Engineer: The target is a cupredoxin family copper-binding protein from Alphaproteobacteria. Its loops set hydrophobic side chains beside histidines and aspartates, so a binder has to cover greasy surface while satisfying polar groups.

The target sequence is MVTVASVTRAAAPPAAAAVRIDNFTFKDPVVTVKPGTTVTWTNGDDIPHTVVSKDGAFKSKVLDTGDRFSFTFAKPGKFGYYCSLHPHMTGTIIVRA

The starting nanobody is EVQLLESGGGEVQPGGSLRLSCAASGFTFDDFNMSWYRQAPGKQREWVSVIEPDGITEYAESVKGRFTISRDNAKNTLYLQMSSLRAEDTAVYYCAKDGFDYRSSRHKGNNYWGQGTLVTVKP

Folding the sequences together gives this model.
């Protein structure tokens, strides 16, 4: 029987992505990220917006100008979201390795 | 042309109440979200509350439970009932029209703010 020593690897830095809210639009409206990525939305409009997932996984408070909301996407998938104050204002986070 | 005319501001003691009104014209009132904003001396304008055409509302945390936004679509009028007023509520209050057309689901034109009405909560 051969004994194999364990080797530990240092963790990679956490991945991050940003979505800007501008002129009633999530920019970019479709973003692809890897599992474990934290996405941060920032409201750049002079009116309020929200970030609400279609599947119920996340819901921000109302974001005034300059306010931010973050969510970490752990699982692969396609995650649609919208602004509840402007329901046709939509975006998608695609999570894949 | 879009016109928004606020009224009902004034001086009030702490813990008092005021009702603000905004007469709107120049657009189809029923098709747009309507909001109240305020600007205290030396501060940036901040959002207070919004009401959708169908009556769904949201509030800033600082006013939740004390302020009530409402609209009368037949009269093209937006309201803000303020109660339990505090010194930090002293500000010019602005009626605002959202640029997003709820019925067509399209962005149509700019956001508009009225001239404002002053609310002073005495120390």
């Amino acid at each position: 029987m051969v004994t194999v020593a364990s080797v530990t690897r240092a963790a990679a830095p956490p991945a991050a992505a940003a979505v800007r809210i501008d002129n009633f639009t999530f920019k970019d409206p479709v973003v692809t990220v890897k599992p474990g990525t934290t996405v941060t939305w920032t409201n750049g409009d002079d009116i309020p917006h929200t970030v609400v997932s279609k599947d119920g996984a996340f819901k921000s408070k109302v974001l005034d100008t300059g306010d931010r909301f973050s969510f970490t996407f752990a699982k692969p998938g396609k995650f649609g979201y919208y602004c509840s104050l402007h329901p046709h204002m939509t975006g998608t986070i695609i999570v894949r390795a | 042309e879009v016109q928004l005319l606020e009224s009902g501001g004034g001086e009030v003691q702490p813990g008092g109440s005021l009702r603000l009104s905004c007469a709107a014209s120049g657009f189809t009132f029923d098709d747009f979200n309507m909001s109240w904003y305020r600007q205290a001396p030396g501060k940036q304008r901040e959002w207070v509350s919004v009401i959708e055409p169908d009556g769904i509302t949201e509030y800033a945390e600082s006013v939740k439970g004390r302020f009530t936004i409402s609209r009368d679509n037949a009269k093209n009028t937006l309201y803000l009932q303020m109660s339990s007023l505090r010194a930090e509520d002293t500000a010019v209050y602005y009626c605002a029209k959202d640029g997003f057309d709820y019925r067509s689901s399209r962005h149509k034109g700019n956001n508009y703010w009225g001239q404002g009405t002053l609310v002073t909560v005495k120390p």

Analyst: All structures and binding effects here are computed, not measured, and may be mistaken. Numbering runs sequentially along each chain. Each design is compared with the template, the best so far.

Engineer: Is H107P a gain-of-affinity edit?

Analyst: Yes, predicted affinity improves, and Pro107 joins the template. Both side chains at this CDR3 position rest against target Phe24, so proline may help by stiffening the loop.

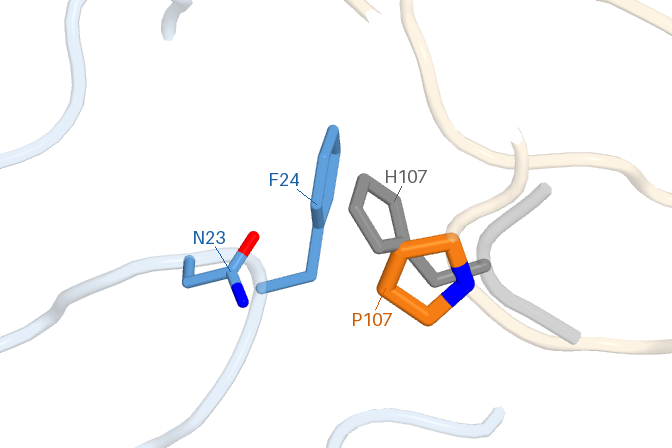
H107P beside target Asn23 and Phe24, with the old side chain gray, the new one orange and target residues blue. Throughout, dashed lines are the polar contacts of just the one model drawn; the text goes by what most predictions agree on, which may be fewer bonds.

Engineer: Does Y102E reduce binding?

Analyst: Yes, predicted binding falls sharply. In CDR3, Tyr102 hydrogen-bonds to the backbone of target Leu85 and lies against target Pro87. The glutamate design has no reliable placement, perhaps because a carboxylate cannot cover proline as a ring does.

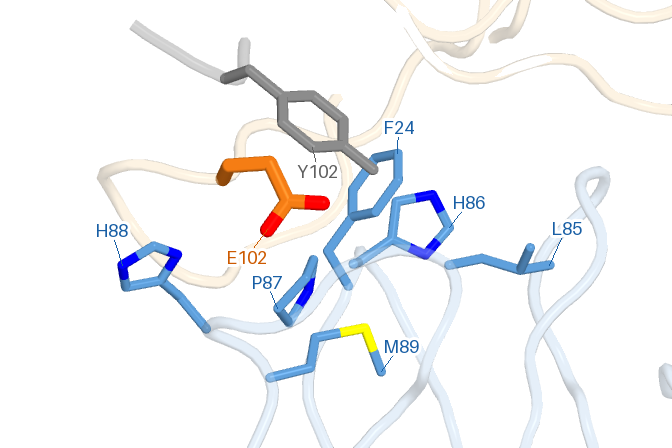
Y102E overlaid on the template's pose, near target Phe24 and Leu85 through Met89.

Engineer: Assume F100I is introduced. Is binding predicted to drop?

Analyst: Yes, steeply. Phe100 in CDR3 touches target Phe24, His86 and His88, whereas isoleucine leaves the docking uncertain. Those three rings probably favor a broad, flat partner.

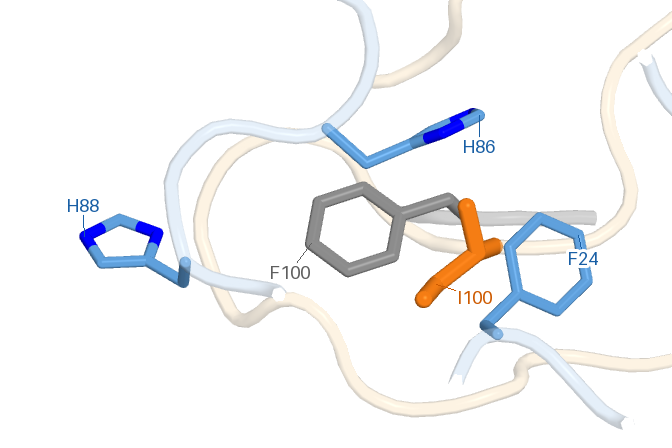
F100I among target Phe24, His86 and His88.

Engineer: Does E52V/S105R/N111Y gain affinity?

Analyst: No, it lowers predicted affinity. In the template, CDR2's Glu52 grazes target Ser84 and Leu85. In CDR3, Ser105 meets target His88, while Asn111 hydrogen-bonds to target Asp46 and touches Ile47. No dependable complex emerges, and no single edit can take the blame.

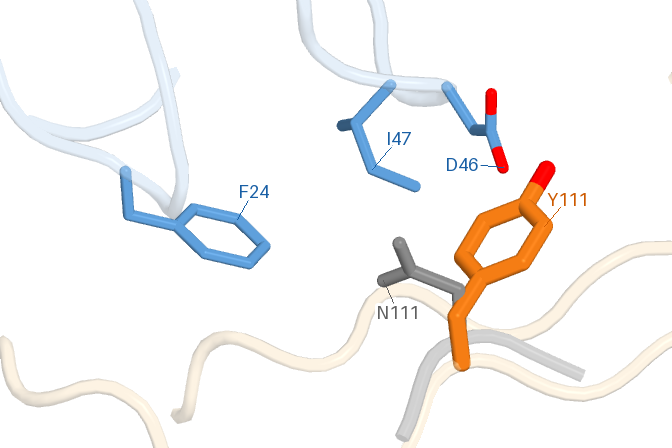
N111Y near target Phe24, Asp46 and Ile47.

Engineer: Does N33I weaken binding?

Analyst: No, modelled binding roughly holds, and the template keeps Asn33. In CDR1, isoleucine gives up a hydrogen bond to the backbone of target Leu85 and only brushes Leu85 and His86. Binder Val50 also loses contact with Leu85. The contacts don't explain why this costs so little.

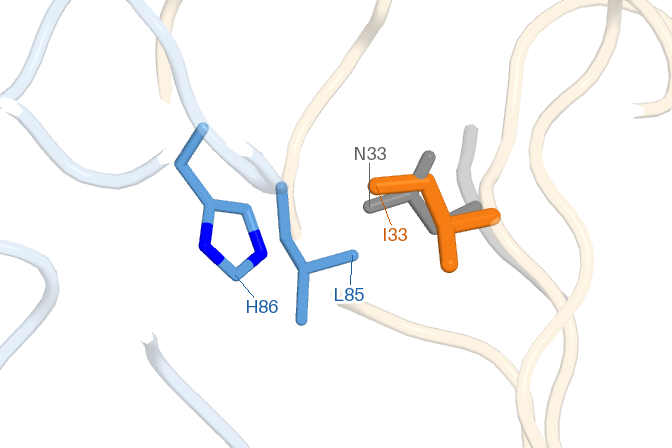
N33I beside target Leu85 and His86.

Engineer: Suppose CDR3 takes D98E/S105D/P107Y. Is binding expected to fall?

Analyst: Yes, a long way. Binder Asp98 hydrogen-bonds to target His86 and, like Pro107, touches target Phe24, while Ser105 meets target His88. Enlarging all three may crowd the loop, but without a trustworthy structure the cause stays open.

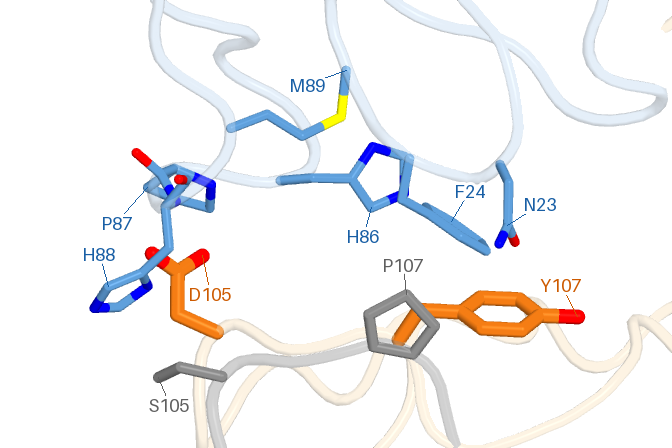
P107Y and S105D overlaid on the template's pose, near target Phe24 and His86 through Met89.

Engineer: Is D98N an affinity gain?

Analyst: No, computed affinity is much lower, with no convincing pose. Asparagine is about the size of aspartate but neutral, which suggests that charge matters for the bond to target His86 or for CDR3's shape.

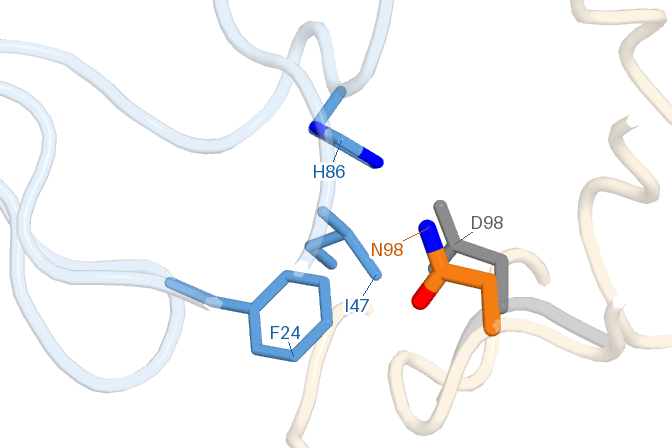
D98N with target Phe24, Ile47 and His86.

Engineer: Does P107M reduce binding?

Analyst: Yes, the predicted loss is large. Binder Pro107 sits against target Phe24, while the methionine design cannot be placed with confidence. Hydrophobicity alone seems insufficient, which fits a role for proline's rigid ring.

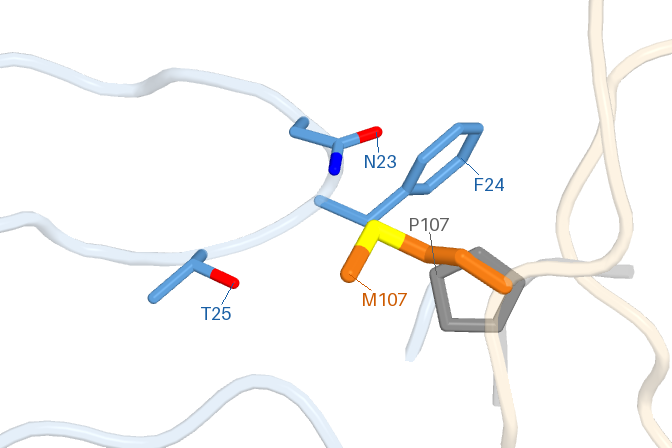
P107M near target Asn23, Phe24 and Thr25.

Engineer: With E58L, is binding predicted to drop?

Analyst: Yes, heavily. Glu58 in CDR2 leans on target Val62. Leucine looks a natural partner for valine, yet the binding mode becomes uncertain, which that contact doesn't explain.

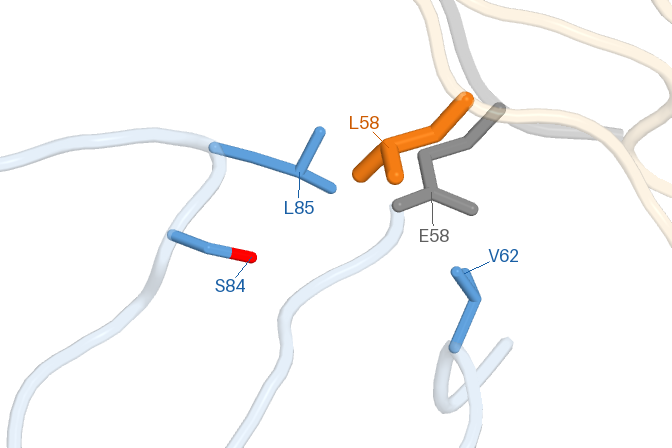
E58L near target Val62, Ser84 and Leu85.

Engineer: Does E58R improve affinity?

Analyst: No, expected affinity falls greatly, and the contact with target Val62 gives way to an unresolved pose. Leucine and arginine both remove a negative charge, so the carboxylate may matter.

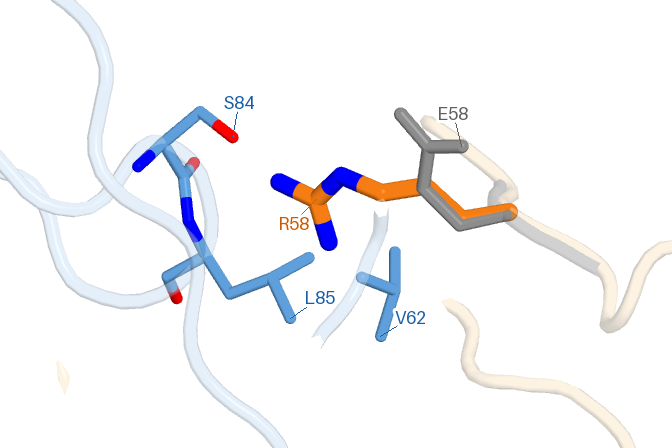
E58R overlaid on the template's pose, near target Val62, Ser84 and Leu85.

Engineer: Does N111R cut binding?

Analyst: Yes, modelled binding is far weaker, with no settled placement. Binder Asn111 hydrogen-bonds to target Asp46 and touches Ile47. Arginine could pair with aspartate in principle, but is probably too long here.

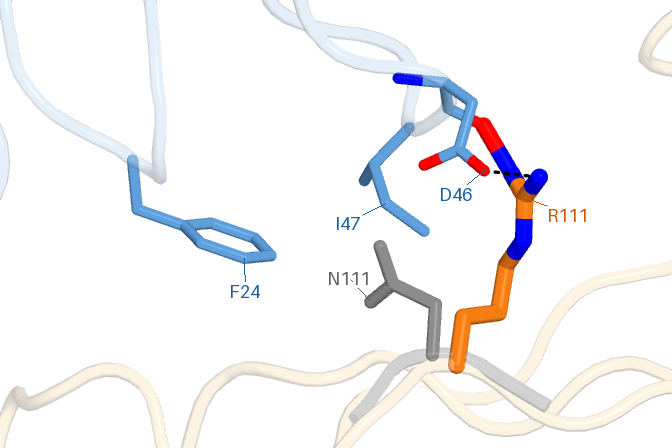
N111R beside target Phe24, Asp46 and Ile47.

Engineer: Assume S105T. Is a drop predicted?

Analyst: Yes, binding is predicted to drop. Threonine keeps serine's contact with target His88, but binder Tyr102 loses its hydrogen bond to target Leu85, and framework Trp113 loses target Ile47. The added methyl may nudge CDR3.

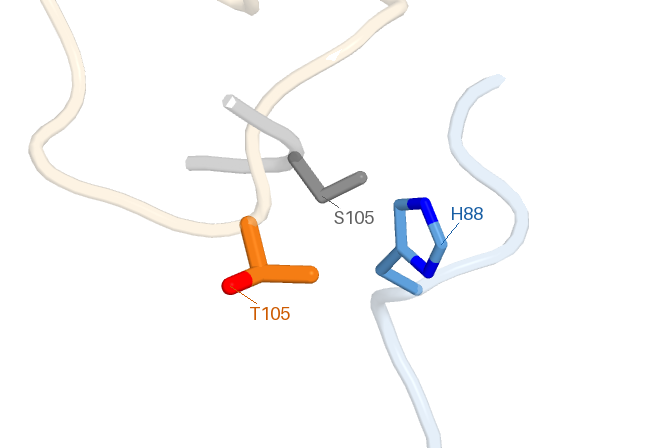
S105T beside target His88.

Engineer: Is E52V alone a gain-of-affinity edit?

Analyst: Yes, predicted affinity improves greatly, and Val52 enters the template. Valine packs against target Leu85, which glutamate only grazed, plausibly a better match for that nonpolar side chain. Binder Asn33 gains a hydrogen bond to target His86, and binder Phe100 and Ser105 reach target Pro87, although Tyr102 loses its bond to the target backbone. The earlier triple's loss therefore probably involves S105R, N111Y or both.

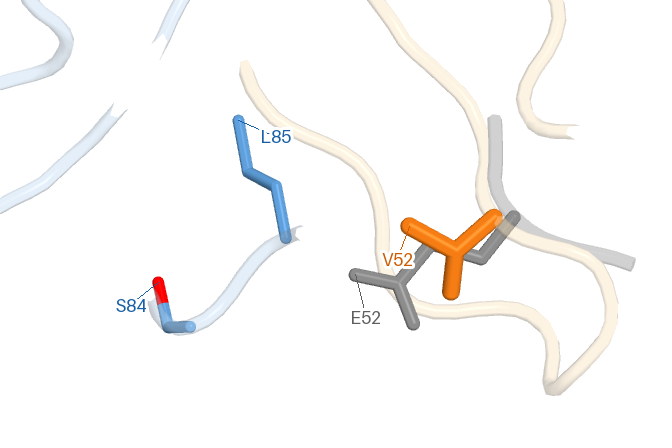
E52V beside target Ser84 and Leu85.

Engineer: Does N33Y/V50Y/G99V reduce binding?

Analyst: Yes, computed binding falls steeply, leaving no credible pose. In the template, Asn33 bonds to target Leu85 and His86, CDR2's Val50 touches Leu85, and CDR3's Gly99 skims target Phe24. Every edit adds bulk, so crowding is plausible, but their effects cannot be separated.

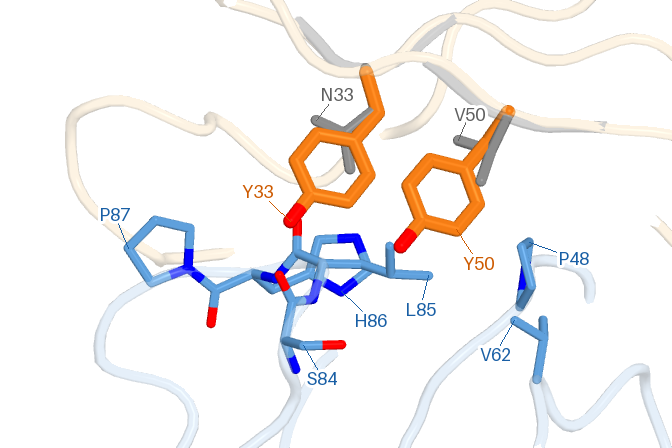
N33Y and V50Y overlaid on the template's pose, near target Pro48, Val62 and Ser84 through Pro87.

Engineer: Given E58F/Y102L/S105L, is binding expected to decline?

Analyst: Yes, severely. Binder Phe58 keeps target Val62 and adds Leu85, but Leu102 only brushes target Pro87, and Leu105 keeps target His88 while losing Pro87. The nanobody shifts, breaking its Asn33 bond to His86 and its Val52 contact with Leu85. The new packing apparently cannot offset these losses.

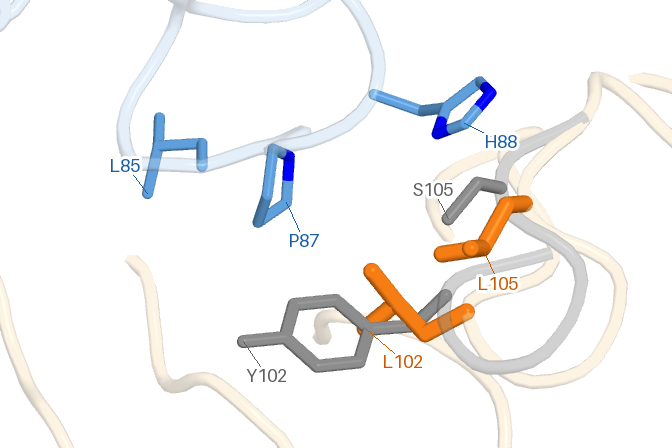
S105L and Y102L near target Leu85, Pro87 and His88.

Engineer: Does F100W/S104L/S105G raise affinity?

Analyst: Yes, predicted affinity improves, and all three edits carry forward. Binder Trp100 retains target Phe24, His86 and Pro87, adds His88 and Met89, and hydrogen-bonds to the Pro87 backbone. Binder Leu104 grazes His88, where serine made no steady contact. Binder Gly105 only skims Pro87 and His88, and Val52 loses its packing against target Leu85. Tryptophan's larger ring and NH donor may drive the gain, with glycine making room, but no design isolates either.

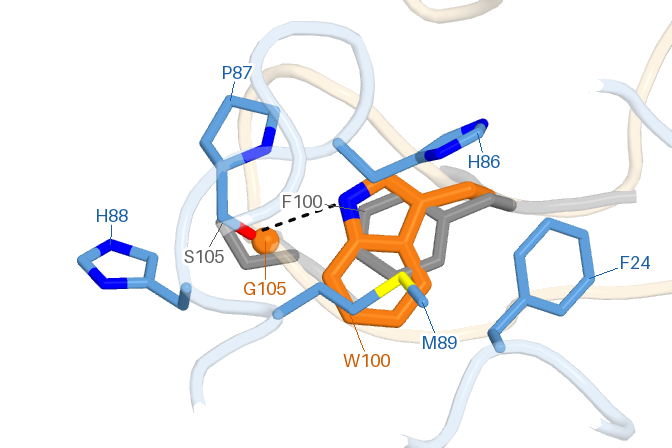
F100W and S105G with target Phe24 and His86 through Met89.

Engineer: Which design ranks highest overall?

Analyst: The one carrying E52V/F100W/S104L/S105G/H107P. It has a confidently modelled interface and is predicted to bind far better than the start.

Its sequence is EVQLLESGGGEVQPGGSLRLSCAASGFTFDDFNMSWYRQAPGKQREWVSVIVPDGITEYAESVKGRFTISRDNAKNTLYLQMSSLRAEDTAVYYCAKDGWDYRLGRPKGNNYWGQGTLVTVKP

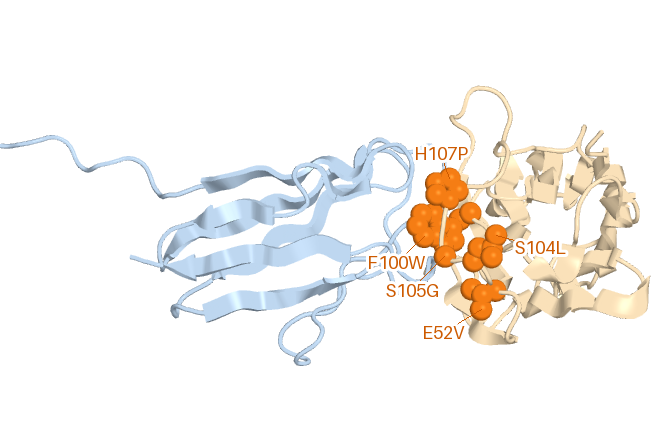
The whole final complex, with the target pale blue, the binder pale orange and side chains that differ from the start as orange spheres.

Engineer: What does this target want from a binder?

Analyst: The predictions favor aromatics at binder positions 100 and 102, covering target Phe24 and the loop around Pro87. They also favor short polar partners, with Asp98 for target His86 and Asn111 for target Asp46. Elsewhere on the binder, they prefer proline at 107, valine over glutamate at 52, glutamate at 58 and probably a very small residue at 105. Framework Tyr37, Trp47 and Trp113 contact the target's Asp46 and Val62 loops, though no edit tests them.

The predictions argue against removing those aromatic rings, losing the negative charge at 58 or 98, or adding bulk at 105 or 111.